User: A lysine directly after two consecutive prolines marks this site on YcnE, a putative monooxygenase from Alphaproteobacteria. I have an 83-residue minibinder for it.

Target sequence: MIGICAQFTIQDGKAAEFEAMLTEFVTTVKAKEPGATVYQLCKNAKAENEYFMLELYADQAALDAHGKTDHMAALVAKIGQFLAGPPKLVQGPALF

Starting binder: SLSEEEMLKIVREEIVDILKEEMDKHNGNLNSIILAEIMEEIWEIVKKVVKEYGDGDVSEEEIHELYRLSMKELFEVEKELRQ

Predicted structure:
């Protein structure tokens, strides 16, 4: 399995709209991508406007497929209006 | 100084080059890690373009607006290159 933590910093005043957009996106991922075995948006408890997505993919093929979905392309087109800067990703193999 | 539309054209040309290179390197398979790296590269390009061609004040609002428009172009360019 492959793990990803994707971090997002959101512009002041846009967090509620971002959450609504990402809730819809996460619902789509869970419905259409069984290979994304964990896909969970979390809010940083100590920093307003900071979020992270916790992700586990069954294998490299599932991770690659996620990036090629129509809903991922649509998210990329929309997410820029919310970002205070580019997302930051950390990735690696699951150890257990 | 250049208008926002003119600056966006400069950024769009960079997006085309970046996407062609990354799609060639990865046989058209752009996963979320590669996409995030592309988005970071575009962010740096947007800051550079605003600094070089903007109104002389590098405002956060001008950078964010050009970045927002650039993310729409990323989606459109990717769609065009995959046809």
């Amino acid at each position: 399995m492959i793990g990803i933590c994707a971090q997002f910093t959101i512009q002041d005043g846009k967090a509620a709209e971002f959450e609504a957009m990402l809730t819809e996106f996460v619902t789509t991922v869970k419905a259409k991508e069984p290979g994304a075995t964990v896909y969970q948006l979390c809010k940083n408890a100590k920093a307003e406007n900071e979020y992270f997505m916790l992700e586990l993919y069954a294998d490299q093929a599932a991770l690659d497929a996620h990036g090629k979905t129509d809903h991922m392309a649509a998210l990329v087109a929309k997410i820029g209006q919310f970002l205070a800067g580019p997302p930051k990703l950390v990735q690696g193999p699951a150890l257990f | 100084s250049l208008s926002e539309e003119e600056m966006l054209k400069i950024v769009r040309e960079e997006i085309v080059d970046i996407l062609k290179e990354e799609m060639d390197k990865h046989n058209g398979n752009l996963n979320s890690i590669i996409l995030a790296e592309i988005m970071e590269e575009i962010w740096e390009i947007v800051k550079k373009v605003v600094k070089e061609y903007g109104d002389g004040d590098v405002s956060e609002e001008e950078i964010h607006e050009l970045y927002r428009l650039s993310m729409k172009e990323l989606f459109e360019v990717e769609k065009e290159l995959r046809q």

How do they fit together?

Expert: That lysine, target Lys88, forms a salt bridge with binder Glu40. The binder's second helix lies across the prolines and nearby strands, while its third follows a target helix into a loop. All structures and outcomes here are computed, reflecting a model's assessment of the interface rather than any measurement. Each round is compared with the baseline, the best design so far.

User: Binder His64 rests against target Ala84 and hydrogen-bonds to its backbone. What does His64Tyr do?

Expert: It underperforms in silico. The variant has no reliable placement, so a poor fit of the larger ring against this loop is only a guess.

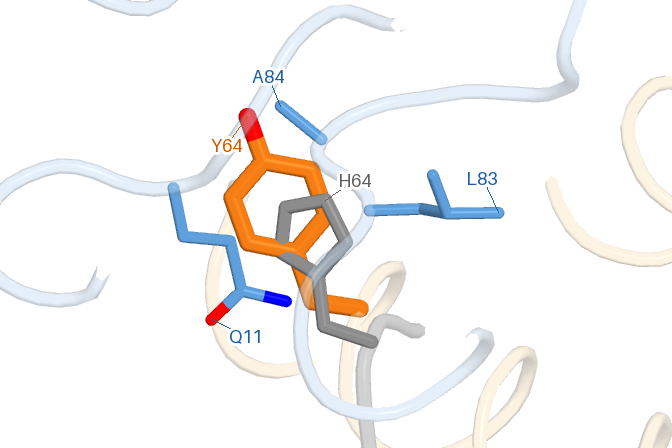
His64Tyr near target Gln11, Leu83 and Ala84, with the old side chain gray, the new one orange and target residues blue. Dashes in these pictures mark polar contacts in a single prediction; the text goes by what most predictions agree on, which may be fewer bonds.

User: Besides pairing with target Lys88, binder Glu40 touches target Pro86. How does Glu40Trp fare?

Expert: Predicted affinity decreases, and the binding geometry is uncertain. Tryptophan cannot form the salt bridge, which may account for the loss.

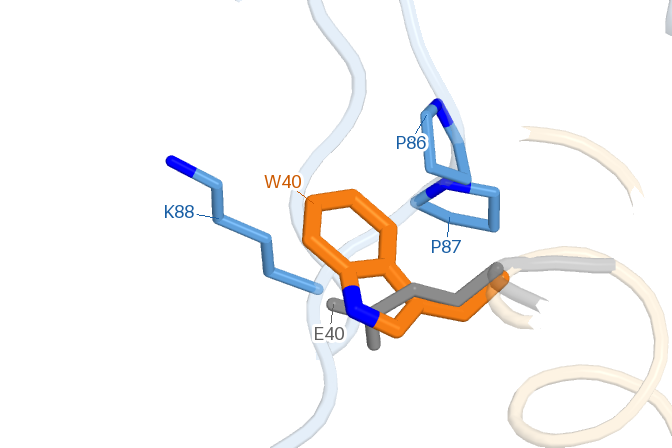
Glu40Trp beside target Pro86, Pro87 and Lys88.

User: And Glu40Leu, beside the same proline and lysine?

Expert: This also comes out behind in the prediction, with no dependable pose. Two neutral replacements of different sizes both lose, suggesting that the negative charge matters.

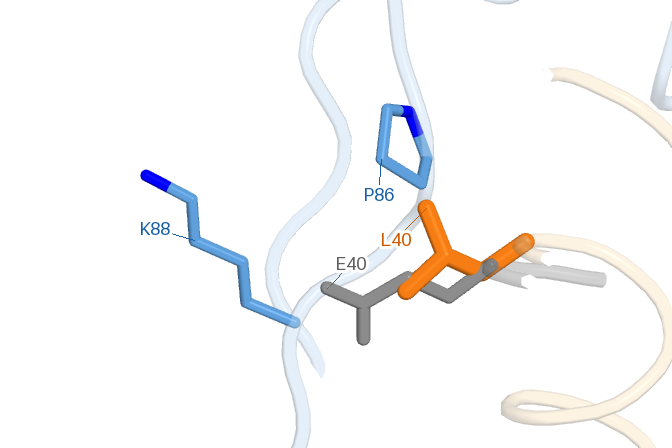
Glu40Leu beside target Pro86 and Lys88.

User: Met71, in the binder's third helix, lies against target Gly80. What about Met71Ala?

Expert: The modelled interaction gets weaker, and its contacts are unclear. Glycine has no side chain, so it probably leaves a hollow that alanine is too short to fill.

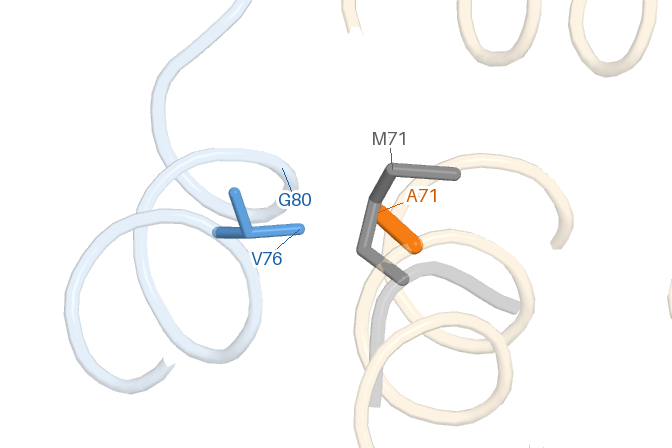
Met71Ala facing target Val76 and Gly80.

User: Binder loop residue Leu30 only grazes target Gly67. What happens with Leu30Ala?

Expert: The variant underperforms in silico and cannot be placed with confidence. So faint an original contact does not explain the loss.

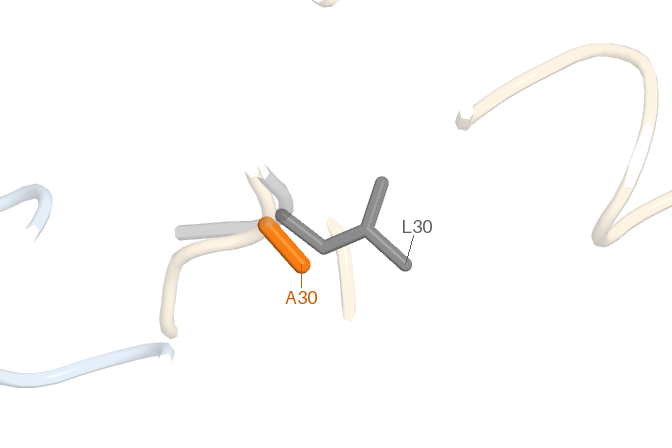
Leu30Ala, with no target residue close enough to draw.

User: Ser32, in the binder's second helix, brushes target Ile4, Leu63, His66, Gly67, Met72 and Leu89. How does Ser32Thr compare?

Expert: Predicted affinity is about the same, so serine stays. Threonine's extra methyl group brings closer packing with target His66 and Met72, but no apparent benefit.

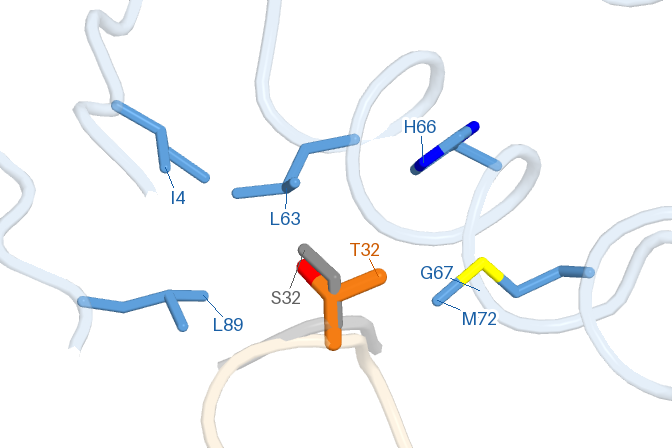
Ser32Thr among target Ile4, Leu63, His66, Gly67, Met72 and Leu89.

User: Back at the methionine over target Gly80, what does Met71Lys do?

Expert: Predicted affinity decreases sharply, and no trustworthy pose emerges. Lysine has similar reach, so the likely cost is burying a charge against a nonpolar patch.

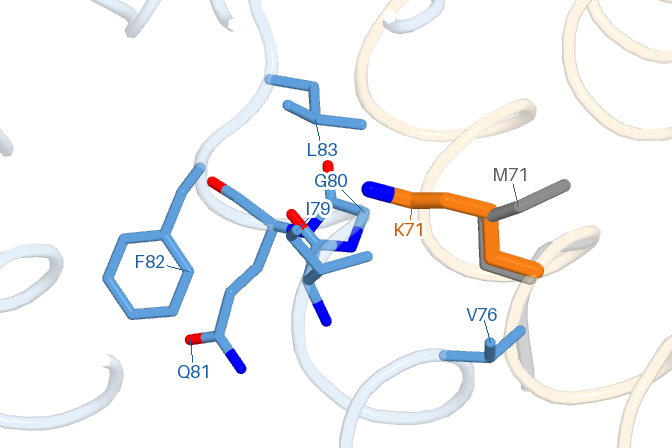
Met71Lys laid onto the earlier design's pose, near target Val76, Ile79, Gly80 and Leu83.

User: And Met71Leu, over that same glycine?

Expert: It outperforms the baseline by a wide margin in silico and is carried forward. Leucine lightly touches target Val76, Ala77, Ile79, Gly80 and Leu83. It may suit this nonpolar patch by being bulkier than alanine, uncharged unlike lysine, and less flexible than methionine.

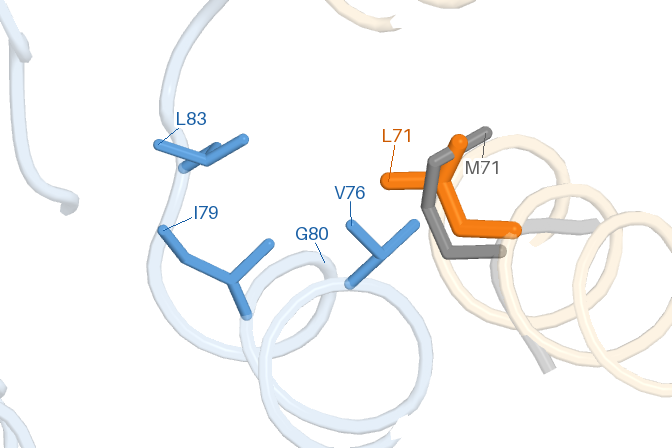
Met71Leu facing target Val76, Ile79, Gly80 and Leu83.

User: What about Leu30Gln, at the loop position that skims target Gly67?

Expert: It comes out behind in the prediction. Glutamine makes marginal contact with target Asp64, Gly67 and Lys68, and binder Phe75 picks up target Val76. Since alanine also loses, leucine may support the binder's own loop, though the contacts do not show that.

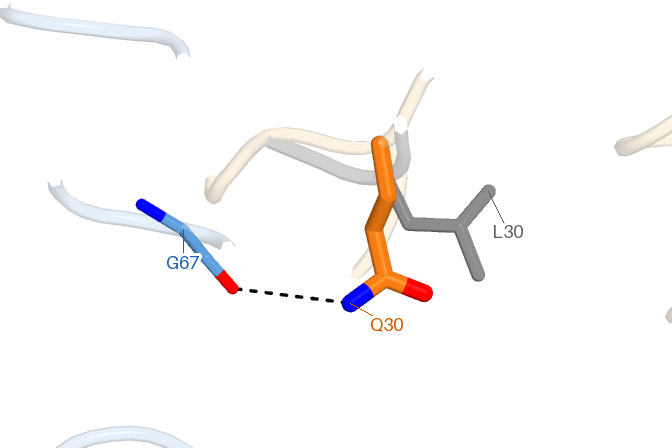
Leu30Gln near target Gly67.

User: Tyr67, in the binder's third helix, leans on target Leu83. How does Tyr67Glu fare?

Expert: The modelled interaction gets much weaker, leaving the binder's placement uncertain. A charged carboxylate is probably a poor substitute for an aromatic ring against leucine.

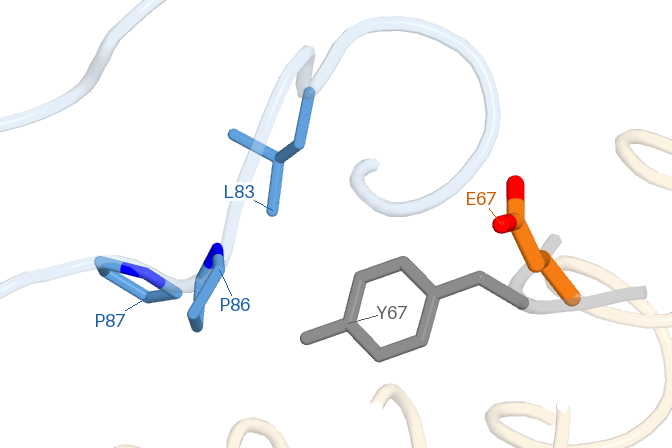
Tyr67Glu near target Leu83, Pro86 and Pro87.

User: Ile33, in the binder's second helix, sits against target strand residues Ile4 and Gln91. What does Ile33Gly do?

Expert: It falls far behind in the prediction. Glycine scarcely reaches target Leu89 and Gln91, although binder Leu35 gains contact with target Met72. Removing the side chain likely costs hydrophobic packing and may also loosen the helix.

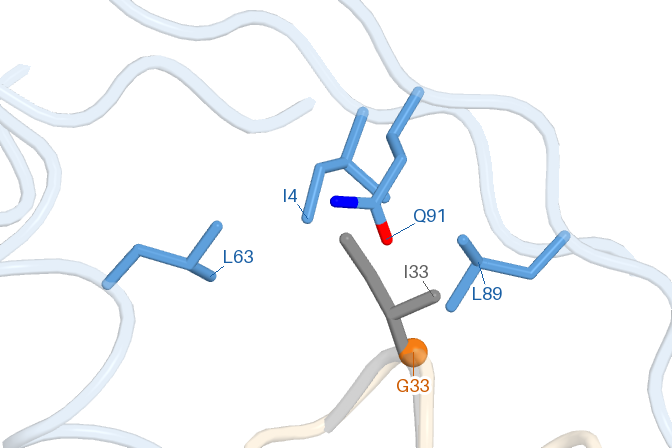
Ile33Gly facing target Ile4, Leu63, Leu89 and Gln91.

User: One turn along, binder Ala36 touches target Leu89. What happens with Ala36Leu?

Expert: Predicted affinity decreases. Leucine reaches target Val76 as well as Leu89, but the binder shifts. Its Asn31 and Ser32 gain contacts around target Gly67 and Met72, while Asn31 loses its hydrogen bond to target Asp64, and binder Ile33 leaves target Ile4 and Gln91. The space seems to fit a small side chain better.

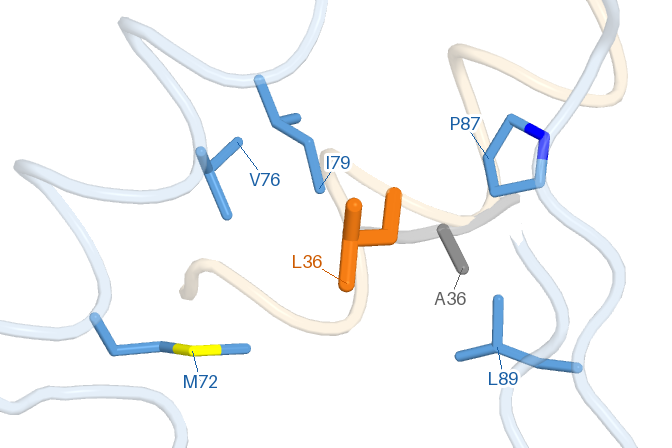
Ala36Leu among target Met72, Val76, Ile79, Pro87 and Leu89.

User: In the baseline, binder Trp43 covers the target loop at Ala84, Gly85 and Pro86. How does Trp43Tyr compare?

Expert: It underperforms in silico. Tyrosine keeps target Gly85 and Pro86 but loses Ala84, so the smaller ring may cover too little of the loop.

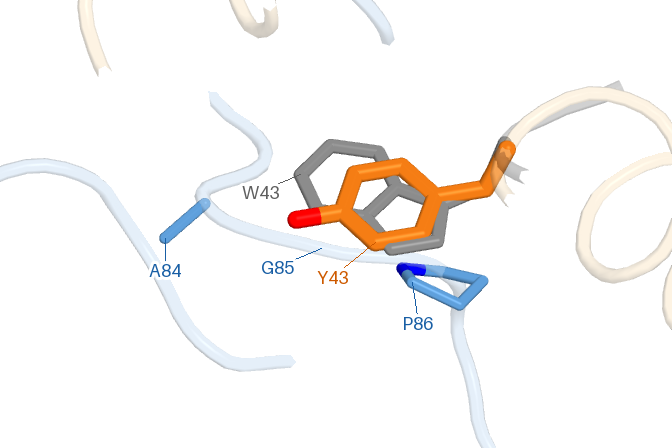
Trp43Tyr against target Ala84, Gly85 and Pro86.

User: Arg68, in the binder's third helix, contacts target Gly80 and Gln81. What about Arg68Asp?

Expert: Predicted affinity increases, and the edit joins Met71Leu in the baseline. Aspartate keeps both contacts and adds a hydrogen bond to the backbone of target Gln81. That bond may secure the end of the target helix, though the reversed charge could also contribute.

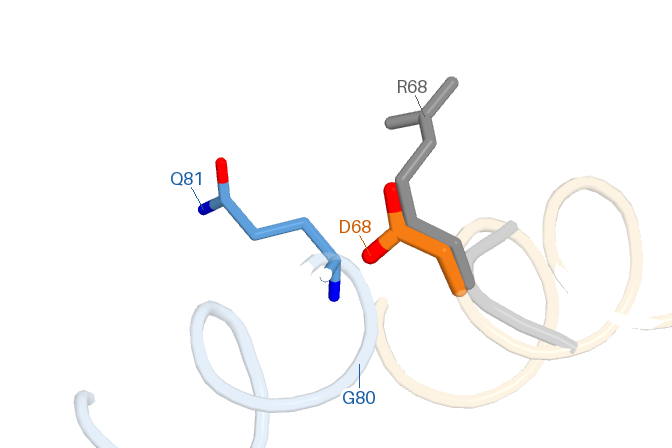
Arg68Asp beside target Gly80 and Gln81.

User: Binder loop residue Asn31 nestles against target Asp64 and hydrogen-bonds to it. What does Asn31Lys do?

Expert: The modelled interaction gets far weaker. Lysine still touches target Asp64 but makes neither a hydrogen bond nor a salt bridge. Binder Ile33 trades target Ile4 for Leu89, while binder Lys72 and Phe75 gain target Ala77 and Val76, respectively. A short, well-placed amide apparently matters more here than opposite charge.

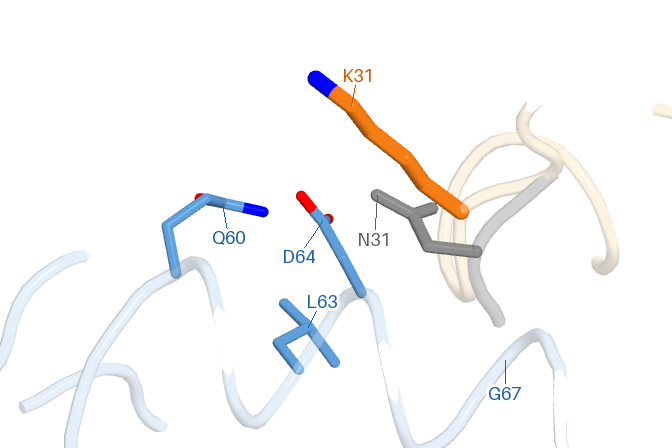
Asn31Lys near target Gln60, Leu63, Asp64 and Gly67.

User: Phe75, in the binder's third helix, rests on target Ala73 and Ala77. How does Phe75Val fare?

Expert: It comes out ahead in the prediction and enters the baseline. Valine keeps both alanines and adds target Val76, while binder Lys72 gains contact with target Ala77. A compact side chain may let the two helices fit more closely.

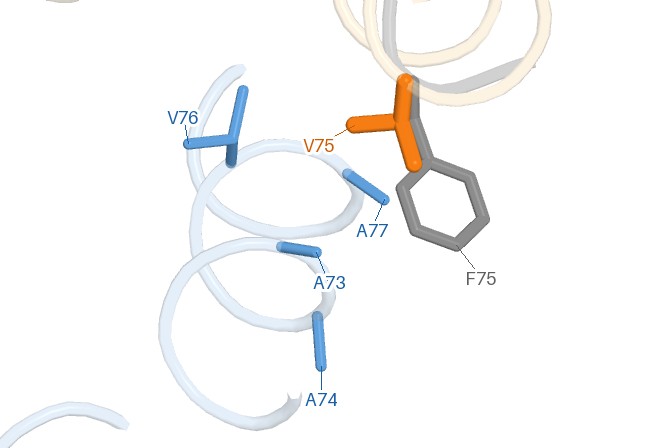
Phe75Val facing target Ala73, Ala74, Val76 and Ala77.

User: Binder Trp43 still spans target Ala84, Gly85 and Pro86. What does Trp43Tyr do on this baseline?

Expert: This time the prediction is about level, and tryptophan stays. Tyrosine lies against target Gly85 and Pro86, and both it and binder His64 hydrogen-bond to the backbone of target Ala84. Those bonds may offset the smaller ring, which would explain why the same edit fares differently in different backgrounds.

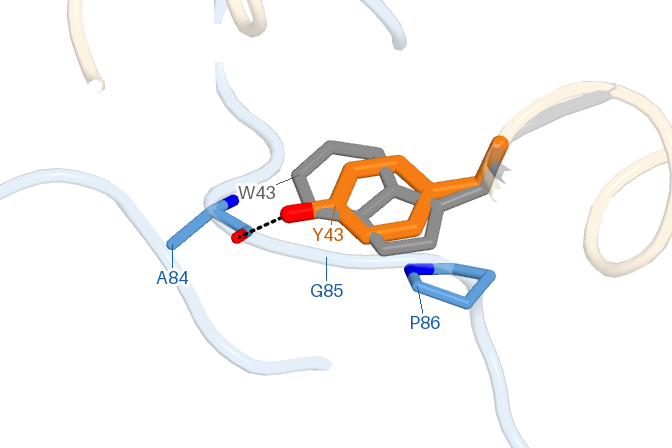
Trp43Tyr beside target Ala84, Gly85 and Pro86.

User: In the baseline, binder His64 touches target Gln11 and Ala84. What about His64Leu?

Expert: Predicted affinity is essentially unchanged, so histidine remains. Leucine keeps both contacts. Moderate size may be what counts, although tyrosine's loss comes from a different baseline.

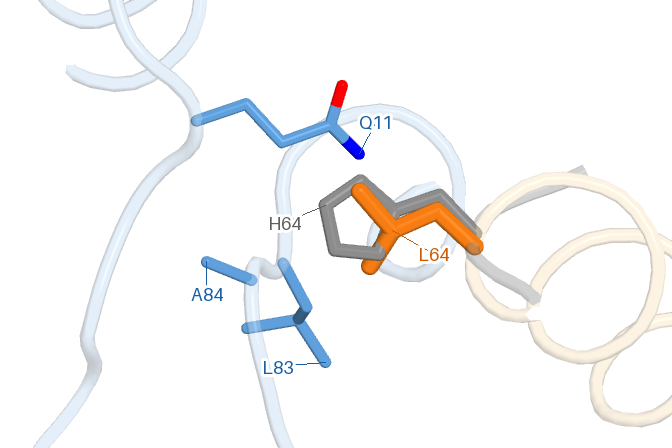
His64Leu near target Gln11, Leu83 and Ala84.

User: Which design is best overall?

Expert: The one carrying Arg68Asp, Met71Leu and Phe75Val. It far outperforms the start in silico, and its interface is predicted with confidence.

Its sequence: SLSEEEMLKIVREEIVDILKEEMDKHNGNLNSIILAEIMEEIWEIVKKVVKEYGDGDVSEEEIHELYDLSLKELVEVEKELRQ

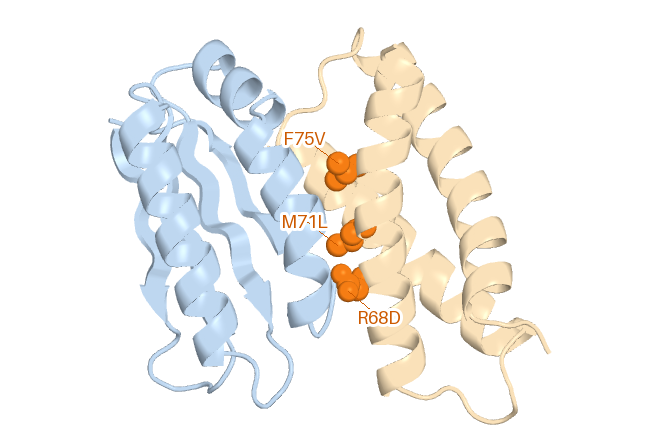
The final complex, with the target pale blue, the binder pale orange and the side chains that differ from the start as orange spheres.

User: What does this target want from a binder?

Expert: Along the target's Ala73 to Leu83 stretch, the predictions favor compact nonpolar side chains, with leucine at binder position 71 and valine at 75. They also favor binder Tyr67 against target Leu83, and binder Asp68 bonded to the backbone of target Gln81.

On the binder's second helix, they favor Ile33 against the target strands, a small Ala36, an acidic Glu40 for target Lys88, and an aromatic ring at 43, where tryptophan holds up across backgrounds. In the binder's loop, they prefer Leu30 and an Asn31 that hydrogen-bonds to target Asp64. Binder position 32 tolerates threonine, and 64 tolerates leucine.

The largest predicted losses come from lysine at binder position 31 or 71, glutamate at 67 and glycine at 33. The predictions also argue against extra bulk at 36 or 64, shrinking 71 to alanine, and swapping the charge at 40 for a hydrophobic side chain.